Minibinder mutations against a Devosia DUF5655 protein

The target was a DUF5655 domain-containing protein from Devosia.

Target sequence: MKRRRETTADAFLAPYPDARKIYPAIARAVAALEGVTVKVQKSQIGFSRAHPFAAVWVPEMQLRRPAAPLVLSVFLRHRDPSPRWTEIVEPAPGRFTHHLELNAPADADAEVTRWLKSAWDAAE

Starting binder sequence: MTEEQVKELKDLLEKKAKEKNMDPDDVSEIIYEFAEKNGLDDDDAERLIYMFLPDFMQWLDEQ

The two are predicted to dock like this:
Amino acid sequence: MKRRRETTADAFLAPYPDARKIYPAIARAVAALEGVTVKVQKSQIGFSRAHPFAAVWVPEMQLRRPAAPLVLSVFLRHRDPSPRWTEIVEPAPGRFTHHLELNAPADADAEVTRWLKSAWDAAE
Amino acid sequence: MTEEQVKELKDLLEKKAKEKNMDPDDVSEIIYEFAEKNGLDDDDAERLIYMFLPDFMQWLDEQ
């Protein structure tokens, strides 16, 4: 039996059933993009080309008062004007992290797919 | 919270990462502790977590 890494997305999400229901929709949207490395980290699942372009994380893991089962963070070189973002921050000049709370698989819709593609384009 | 407090937290997180005794799961607890010491409430702490967690964790992974 081959030894496998114990930090798969399934293992990361196993304690969080609501996040686990939503994540496959994000994973499918990302899988449609070419050349993506998926990194399962201790506190998040990151998506990269040459550079990181998005991540998901579990509010229940990090916050005392979680409001959603999963957050998608999208790294763009501009502020997207959509009112749908929960929060937009600028952790470095010209780098804007857009947070979207996801409550159901349907929240990973065509608009999310377009945002992921835009972030992926900027990450080469 | 102020831009100075945000910078101070960034410096603290980078310092702790360089000391090689920081568990990545500790980042949110460090931020909550920082908020308490600076008179910030849980709402402010959560905003700081939104500000730092995914970007800092990417940075930490690359070190």
């Amino acid at each position: 039996m081959k030894r496998r890494r114990e930090t798969t997305a399934d293992a990361f999400l196993a304690p969080y059933p609501d996040a686990r229901k939503i994540y496959p929709a994000i994973a499918r949207a990302v899988a449609a993009l070419e050349g993506v490395t998926v990194k399962v980290q201790k506190s998040q699942i990151g998506f990269s080309r040459a550079h990181p372009f998005a991540a998901v994380w579990v509010p229940e893991m990090q916050l005392r008062r979680p409001a959603a089962p999963l957050v998608l963070s999208v790294f763009l070189r501009h502020r997207d004007p959509s009112p749908r973002w929960t929060e937009i921050v600028e952790p470095a000049p010209g780098r804007f992290t857009h947070h979207l709370e996801l409550n159901a698989p349907a929240d990973a819709d065509a608009e999310v797919t377009r945002w992921l593609k835009s972030a992926w384009d900027a990450a080469e | 919270m102020t831009e100075e407090q945000v910078k101070e937290l960034k410096d603290l997180l980078e310092k702790k990462a360089k000391e090689k005794n920081m568990d990545p799961d500790d980042v949110s607890e460090i931020i909550y502790e920082f908020a308490e010491k600076n008179g910030l409430d849980d709402d402010d702490a959560e905003r700081l977590i939104y500000m730092f967690l995914p970007d800092f964790m990417q940075w930490l992974d690359e070190q």

All structures and binding effects described here were predicted by computation, and none was measured.

1. The first candidate carried D43N and Q58G in binder helix 3. Asp43 had formed a salt bridge with target Arg65, and Gln58 had rested against target Pro52 and Phe75. Were the binder to take on both mutations, the predicted result would be essentially unchanged binding. Asn43 hydrogen-bonded to Arg65, Gly58 only grazed target Gln44, and binder Asp61 lost its salt bridge to target Lys39. The lost contacts seemed dispensable. The starting design remained the parent sequence.

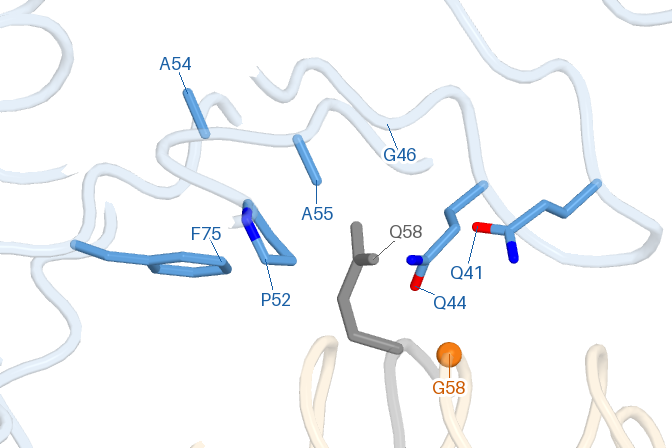
Q58G, with the old side chain gray, the new residue orange, and target residues including Gln44, Pro52 and Phe75 blue. Throughout, dashed lines are the polar contacts of just the one model drawn; the text goes by what most predictions agree on, which may be fewer bonds.

2. E36A changed a helix 2 residue that had brushed target Arg64, and P54S replaced a helix 3 proline lying against target Trp57, Ser73, Phe75 and His99. One would expect this candidate to bind about as tightly as the parent sequence, which was retained. Ser54 kept the Phe75 contact and hydrogen-bonded to target Gln44 and Ser73, perhaps offsetting the lost packing.

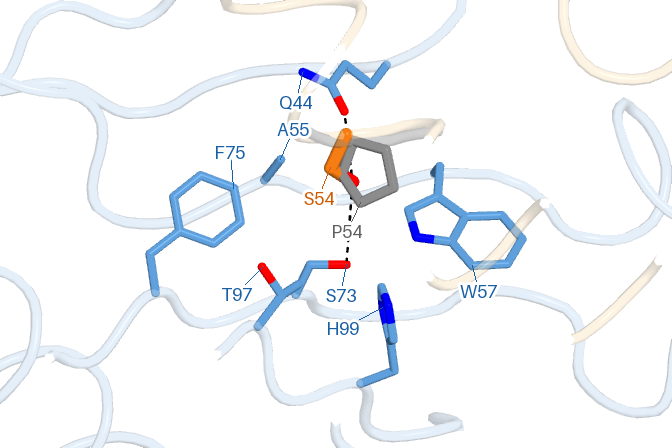
P54S among target Gln44, Trp57, Ser73, Phe75 and His99.

3. D43S replaced the aspartate paired with target Arg65. Our calculations indicated that it was roughly neutral toward complex formation, and it was not adopted. Ser43 scarcely reached the arginine, suggesting that this salt bridge contributed little.

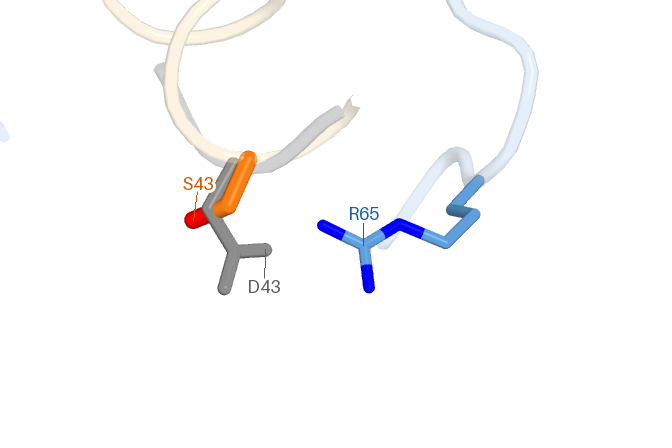
D43S beside target Arg65.

4. Y50Q and D61T both lay in helix 3. Tyr50 had contacted target Trp57, Val71 and His99, hydrogen-bonding to Glu101 and, through its backbone, to His99. Asp61 had engaged target Lys39 and Gln41. Were the binder to adopt this pair, a loss of binding would be expected, so the parent sequence stood. The candidate could not be placed reliably on the target, leaving the cause unresolved.

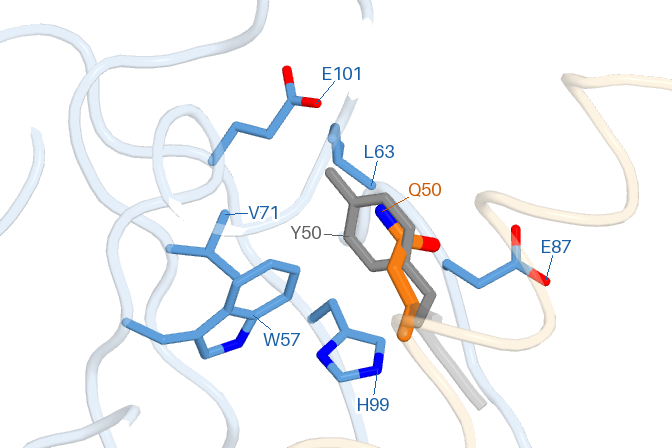
Y50Q with target Trp57, Val71, His99 and Glu101.

5. This candidate combined D23E, S28Y and Y50H. Loop residue Asp23 had paired with target Lys42, Ser28 in helix 2 had hydrogen-bonded to target Gln62, and Tyr50 had lain against target Trp57 and His99. One would expect it to bind far more weakly than the parent sequence, and it was dropped. No dependable binding geometry emerged. Losing Tyr50 again was a plausible cause, though the bulk added at position 28 could also have mattered.

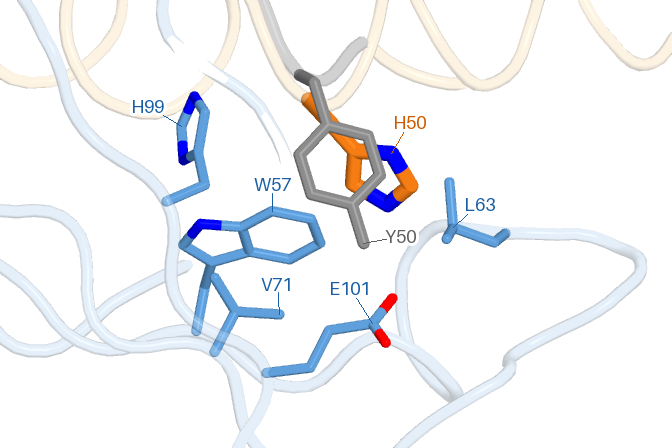
Y50H, overlaid on the parent's pose, with target Trp57, His99 and Glu101.

6. D42E and I49V altered helix 3, where Asp42 had formed a salt bridge with target Arg64 and Ile49 had touched target Leu63. Our calculations indicated that the pair favored complex formation, and the candidate became the parent sequence. Glu42 lay against target Arg65, while the smaller Val49 preserved the hydrophobic contact with Leu63. These contacts did not clearly explain the gain.

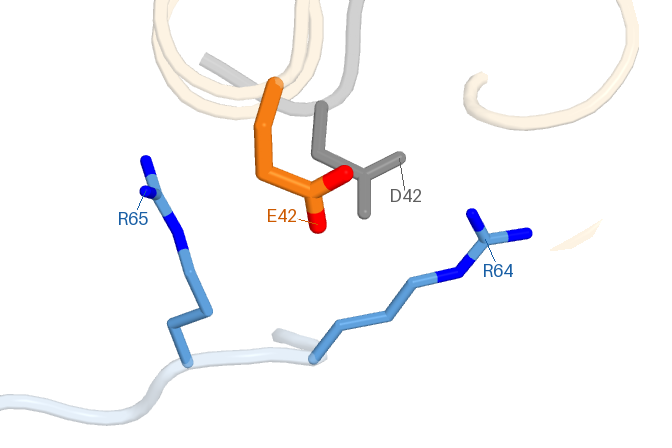
D42E beside target Arg64 and Arg65.

7. D25I changed a helix 2 residue that now had no persistent target contact, and P54F replaced the proline, now against target Ala55, Ser73 and Phe75. Were the binder to acquire both, the modelled result would be weaker binding, so neither was kept. Ile25 reached target Met61, and Phe54 met target Ala54, Ala55 and Thr97. The large ring may have fitted poorly beside Ser73 and Phe75, but its effect was not isolated.

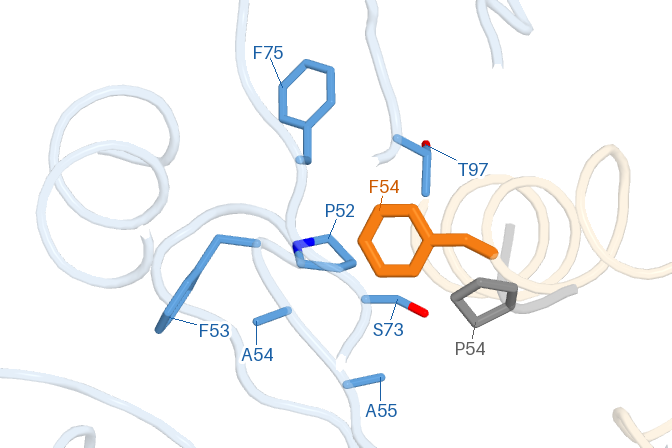
P54F among target Ala54, Ala55, Ser73, Phe75 and Thr97.

8. P54V, Q58I and D61A ran along one face of helix 3. Pro54 had touched target Ala55, Ser73 and Phe75, Gln58 had touched target Pro52 and Phe75, and Asp61 had paired with target Lys39. One would expect this candidate to bind more tightly than the parent sequence, which it replaced. Val54 nestled against target Trp57, Ser73 and Phe75, Ile58 kept the glutamine's partners, and Ala61 made no lasting contact. Branched hydrophobic side chains plausibly suited this aromatic surface, although no single mutation could be credited.

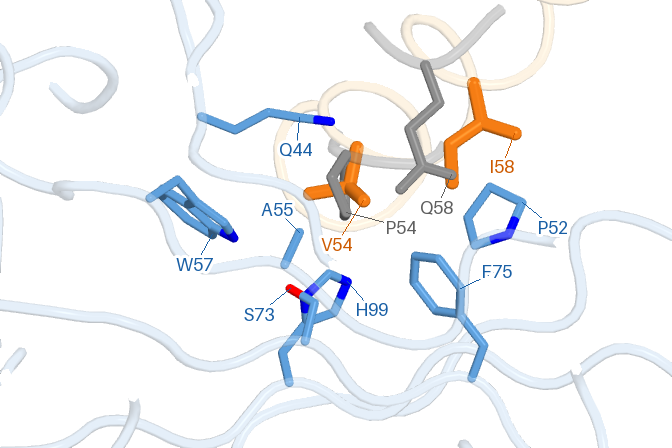
P54V and Q58I with target Pro52, Trp57, Ser73 and Phe75.

9. K10L, D43A and Y50I came together. Lys10 in helix 1 had lacked a stable target contact, and Asp43 had paired with target Arg65. Tyr50 had contacted target Trp57, Thr86, Glu87 and His99 while hydrogen-bonding to Glu101. Our calculations indicated that the set strongly disfavored complex formation, and it was discarded. Leu10 stayed off the target, and binder Glu42 took over the Arg65 salt bridge. Ile50 retained much of the packing and the backbone bond to His99, but lacked a hydroxyl for Glu101, probably part of the cost.

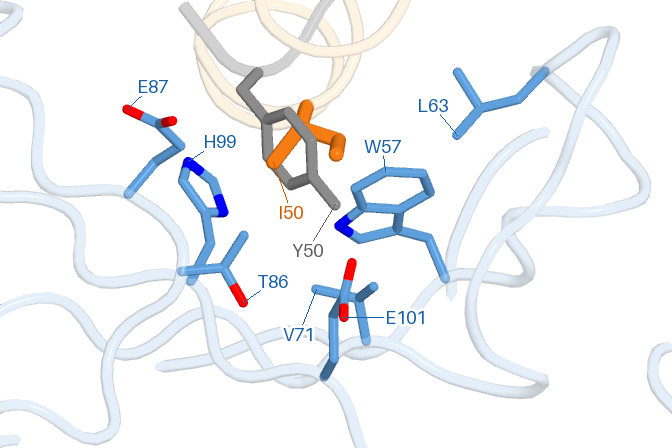
Y50I among target Trp57, Thr86, Glu87, His99 and Glu101.

10. K10L and Y50I were next combined with E46D. Lys10 and Tyr50 started as before, and Glu46 in helix 3 had formed a salt bridge with target Arg65. Were the binder to take on all three, a large loss of binding would be predicted, so the parent sequence stayed. Asp46 hydrogen-bonded to the backbone of target Arg64 and Arg65, Ile50 again missed target Glu101, and binder Ser28 left target Gln62. Leu10 made no steady contact. Suspicion fell on the two mutations shared with candidate 9.

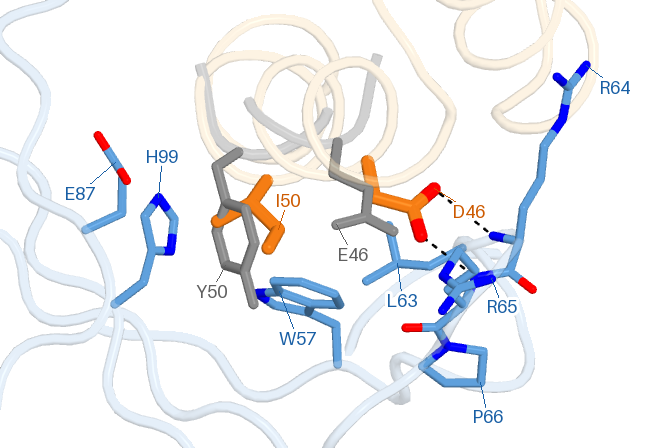
Y50I and E46D with target Trp57, Leu63, Arg64, Arg65 and His99.

11. E42Y, Y50R and D55L all altered helix 3. Glu42 had paired with target Arg64, Tyr50 had occupied its site by target Trp57 and Glu101, and Asp55 had touched target Pro91 and hydrogen-bonded to Thr97. One would expect weaker binding than with the parent sequence, which was kept. The binder shifted on the target. Arg50 formed a salt bridge with target Glu87 but lost Trp57 and Glu101, while Tyr42 and Leu55 merely leaned on Arg64 and Pro91, respectively. The new charge pair apparently could not cover these losses.

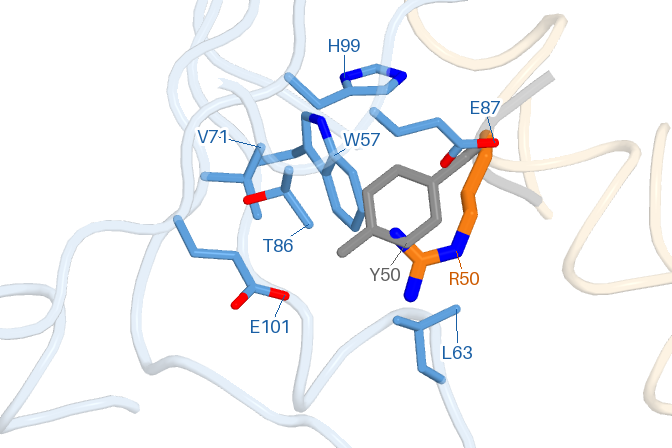
Y50R among target Trp57, Glu87, His99 and Glu101.

12. Y50I alone replaced the tyrosine that had contacted target Trp57, Thr86, Glu87, His99 and Glu101. Our calculations indicated that it disfavored complex formation, and Tyr50 stayed. Ile50 kept the backbone bond to His99 but lost Thr86 and the Glu101 hydrogen bond, suggesting that this site rewarded tyrosine's reach and hydroxyl beyond simple hydrophobicity. The penalty was smaller than in candidates 9 and 10, so their other mutations probably contributed.

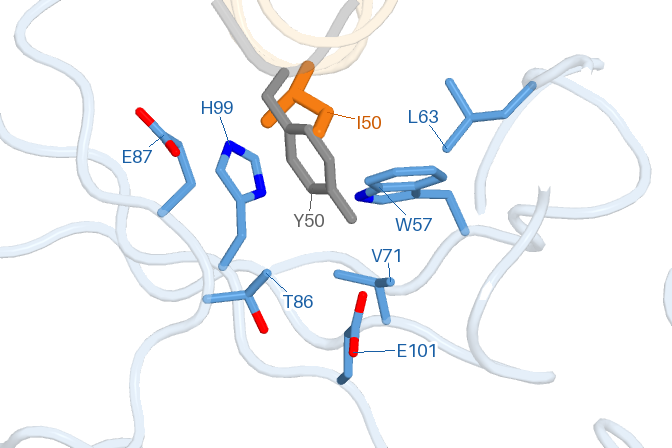
Y50I with target Trp57, Thr86, His99 and Glu101.

13. This candidate carried P24A, E42D and I58T. Pro24 in helix 2 had touched target Lys42, Glu42 had engaged target Arg64 and Arg65, and Ile58 had rested on target Pro52 and Phe75. Were the binder to adopt these mutations, the predicted result would be improved binding, and all were carried forward. Ala24 added target Ser43, Asp42 kept both arginines, and binder Glu62 reached Pro52. Thr58 held Pro52 and hydrogen-bonded to target Gln44. Its methyl and hydroxyl may have suited this partly polar patch, though its share of the gain was unknown.

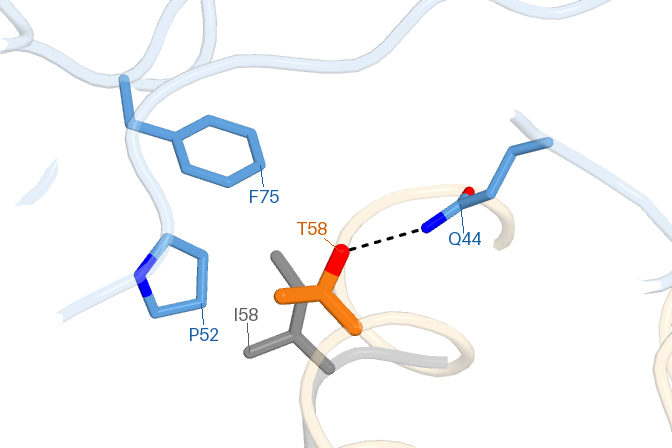
I58T beside target Gln44, Pro52 and Phe75.

14. L53K, A61K and E62Q changed the later turns of helix 3. Leu53 had contacted target Gln62, Ala61 had skimmed target Lys39 and Gln41, and binder Glu62 had touched target Pro52. One would expect this candidate to bind more weakly than the parent sequence, and it was set aside. Lys53 hydrogen-bonded to target Gln44 and the Ser43 backbone and lay against target Trp57 and Gln62, while the other two new residues made no steady contact. Partly burying a charge, or adding positive charge near the target's lysines, may have outweighed the new bonds.

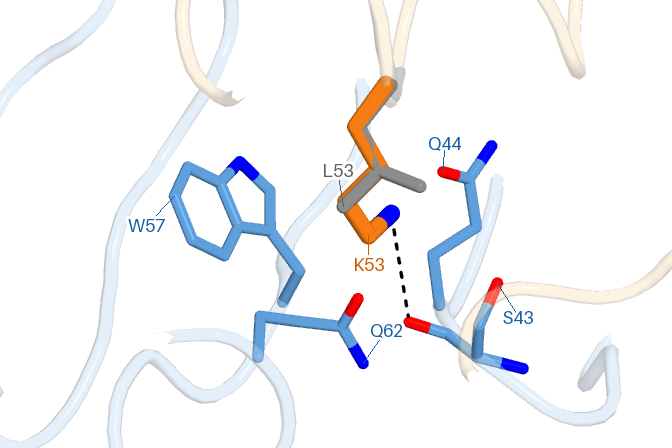
L53K among target Ser43, Gln44, Trp57 and Gln62.

15. E46D alone shortened the glutamate paired with target Arg65. Our calculations indicated that it favored complex formation, and it entered the parent sequence. Asp46 sat against target Leu63 and Arg64 and hydrogen-bonded to the backbone of Arg64 and Arg65. Binder Tyr50 gained contact with Leu63, and binder Tyr32 bonded to the target Gln62 backbone, though binder Ser28 lost its bond to that residue. The shorter carboxylate probably fitted the loop's backbone amides better, a benefit presumably masked in candidate 10.

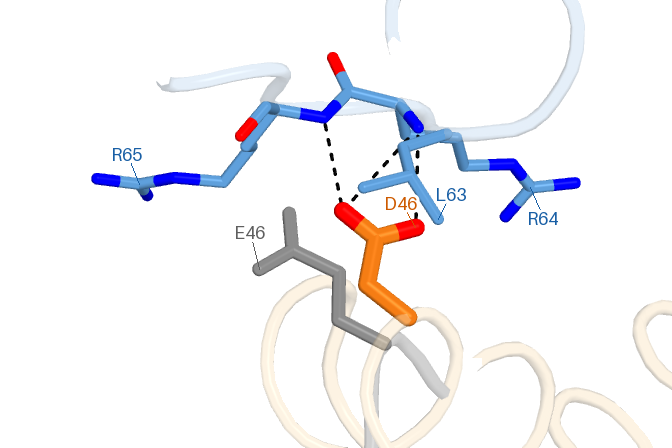
E46D beside target Leu63, Arg64 and Arg65.

16. K10M, D42E and Y50I were combined. Lys10 had grazed target Pro91, Asp42 had paired with target Arg64, and Tyr50 had added target Leu63 to its earlier partners. Were the binder to take on this set, a large loss of binding would be expected, so it was rejected. Met10 still only grazed Pro91, Glu42 lacked the salt bridge, and Ile50 lost target Thr86 and Glu101. Every severe loss involving Y50I also involved replacing Lys10, hinting at a role that its target contacts did not explain.

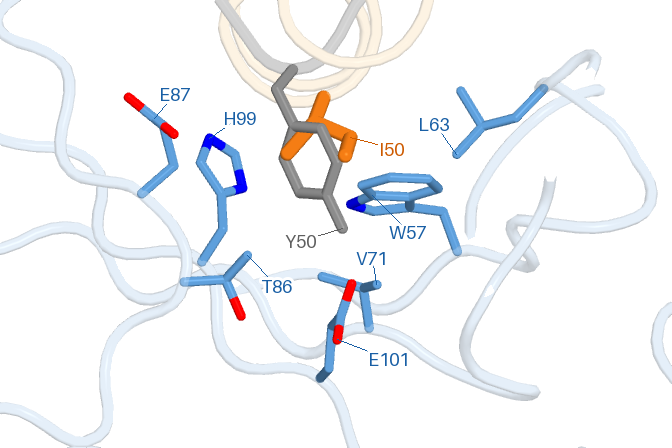
Y50I among target Trp57, Leu63, Thr86, His99 and Glu101.

Candidate 15 was the best design, with predicted binding far better than that of the start. It carried P24A, E46D, I49V, P54V, Q58T and D61A, with position 42 restored to aspartate.

Final binder sequence: MTEEQVKELKDLLEKKAKEKNMDADDVSEIIYEFAEKNGLDDDDADRLVYMFLVDFMTWLAEQ

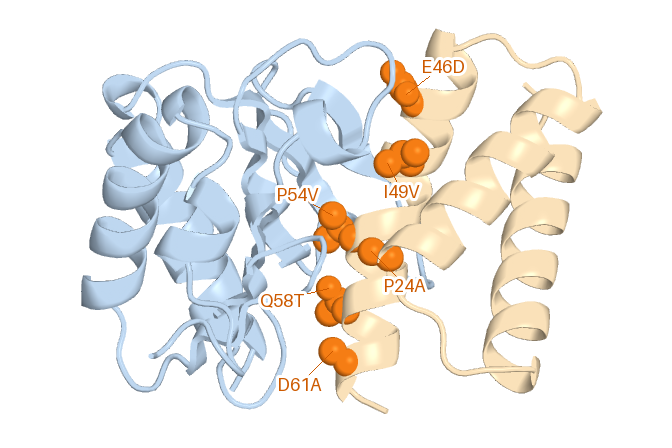
The final complex, with the target pale blue, the binder pale orange and side chains that differ from the start as orange spheres.

The predictions favored an interface carried by binder helix 3 and centered on Tyr50, with its ring against target Trp57 and His99 and its hydroxyl at target Glu101. Along the target's Leu63 to Arg65 loop, they favored a short acid at binder position 46, supported by an acid at 42 and valine at 49. Near target Phe75 and Pro52, the favored combinations held compact side chains, valine at 54 and threonine at 58, though neither was tested alone. Binder Asp55 bonded to target Thr97, and binder Asp23 and Asp25 paired with target Lys42, whereas the salt bridges from positions 43 and 61 appeared expendable. The predictions argued most clearly against replacing Tyr50. More tentatively, they argued against a bulky ring at 54, added positive charge late in helix 3, and hydrophobic replacements for Lys10.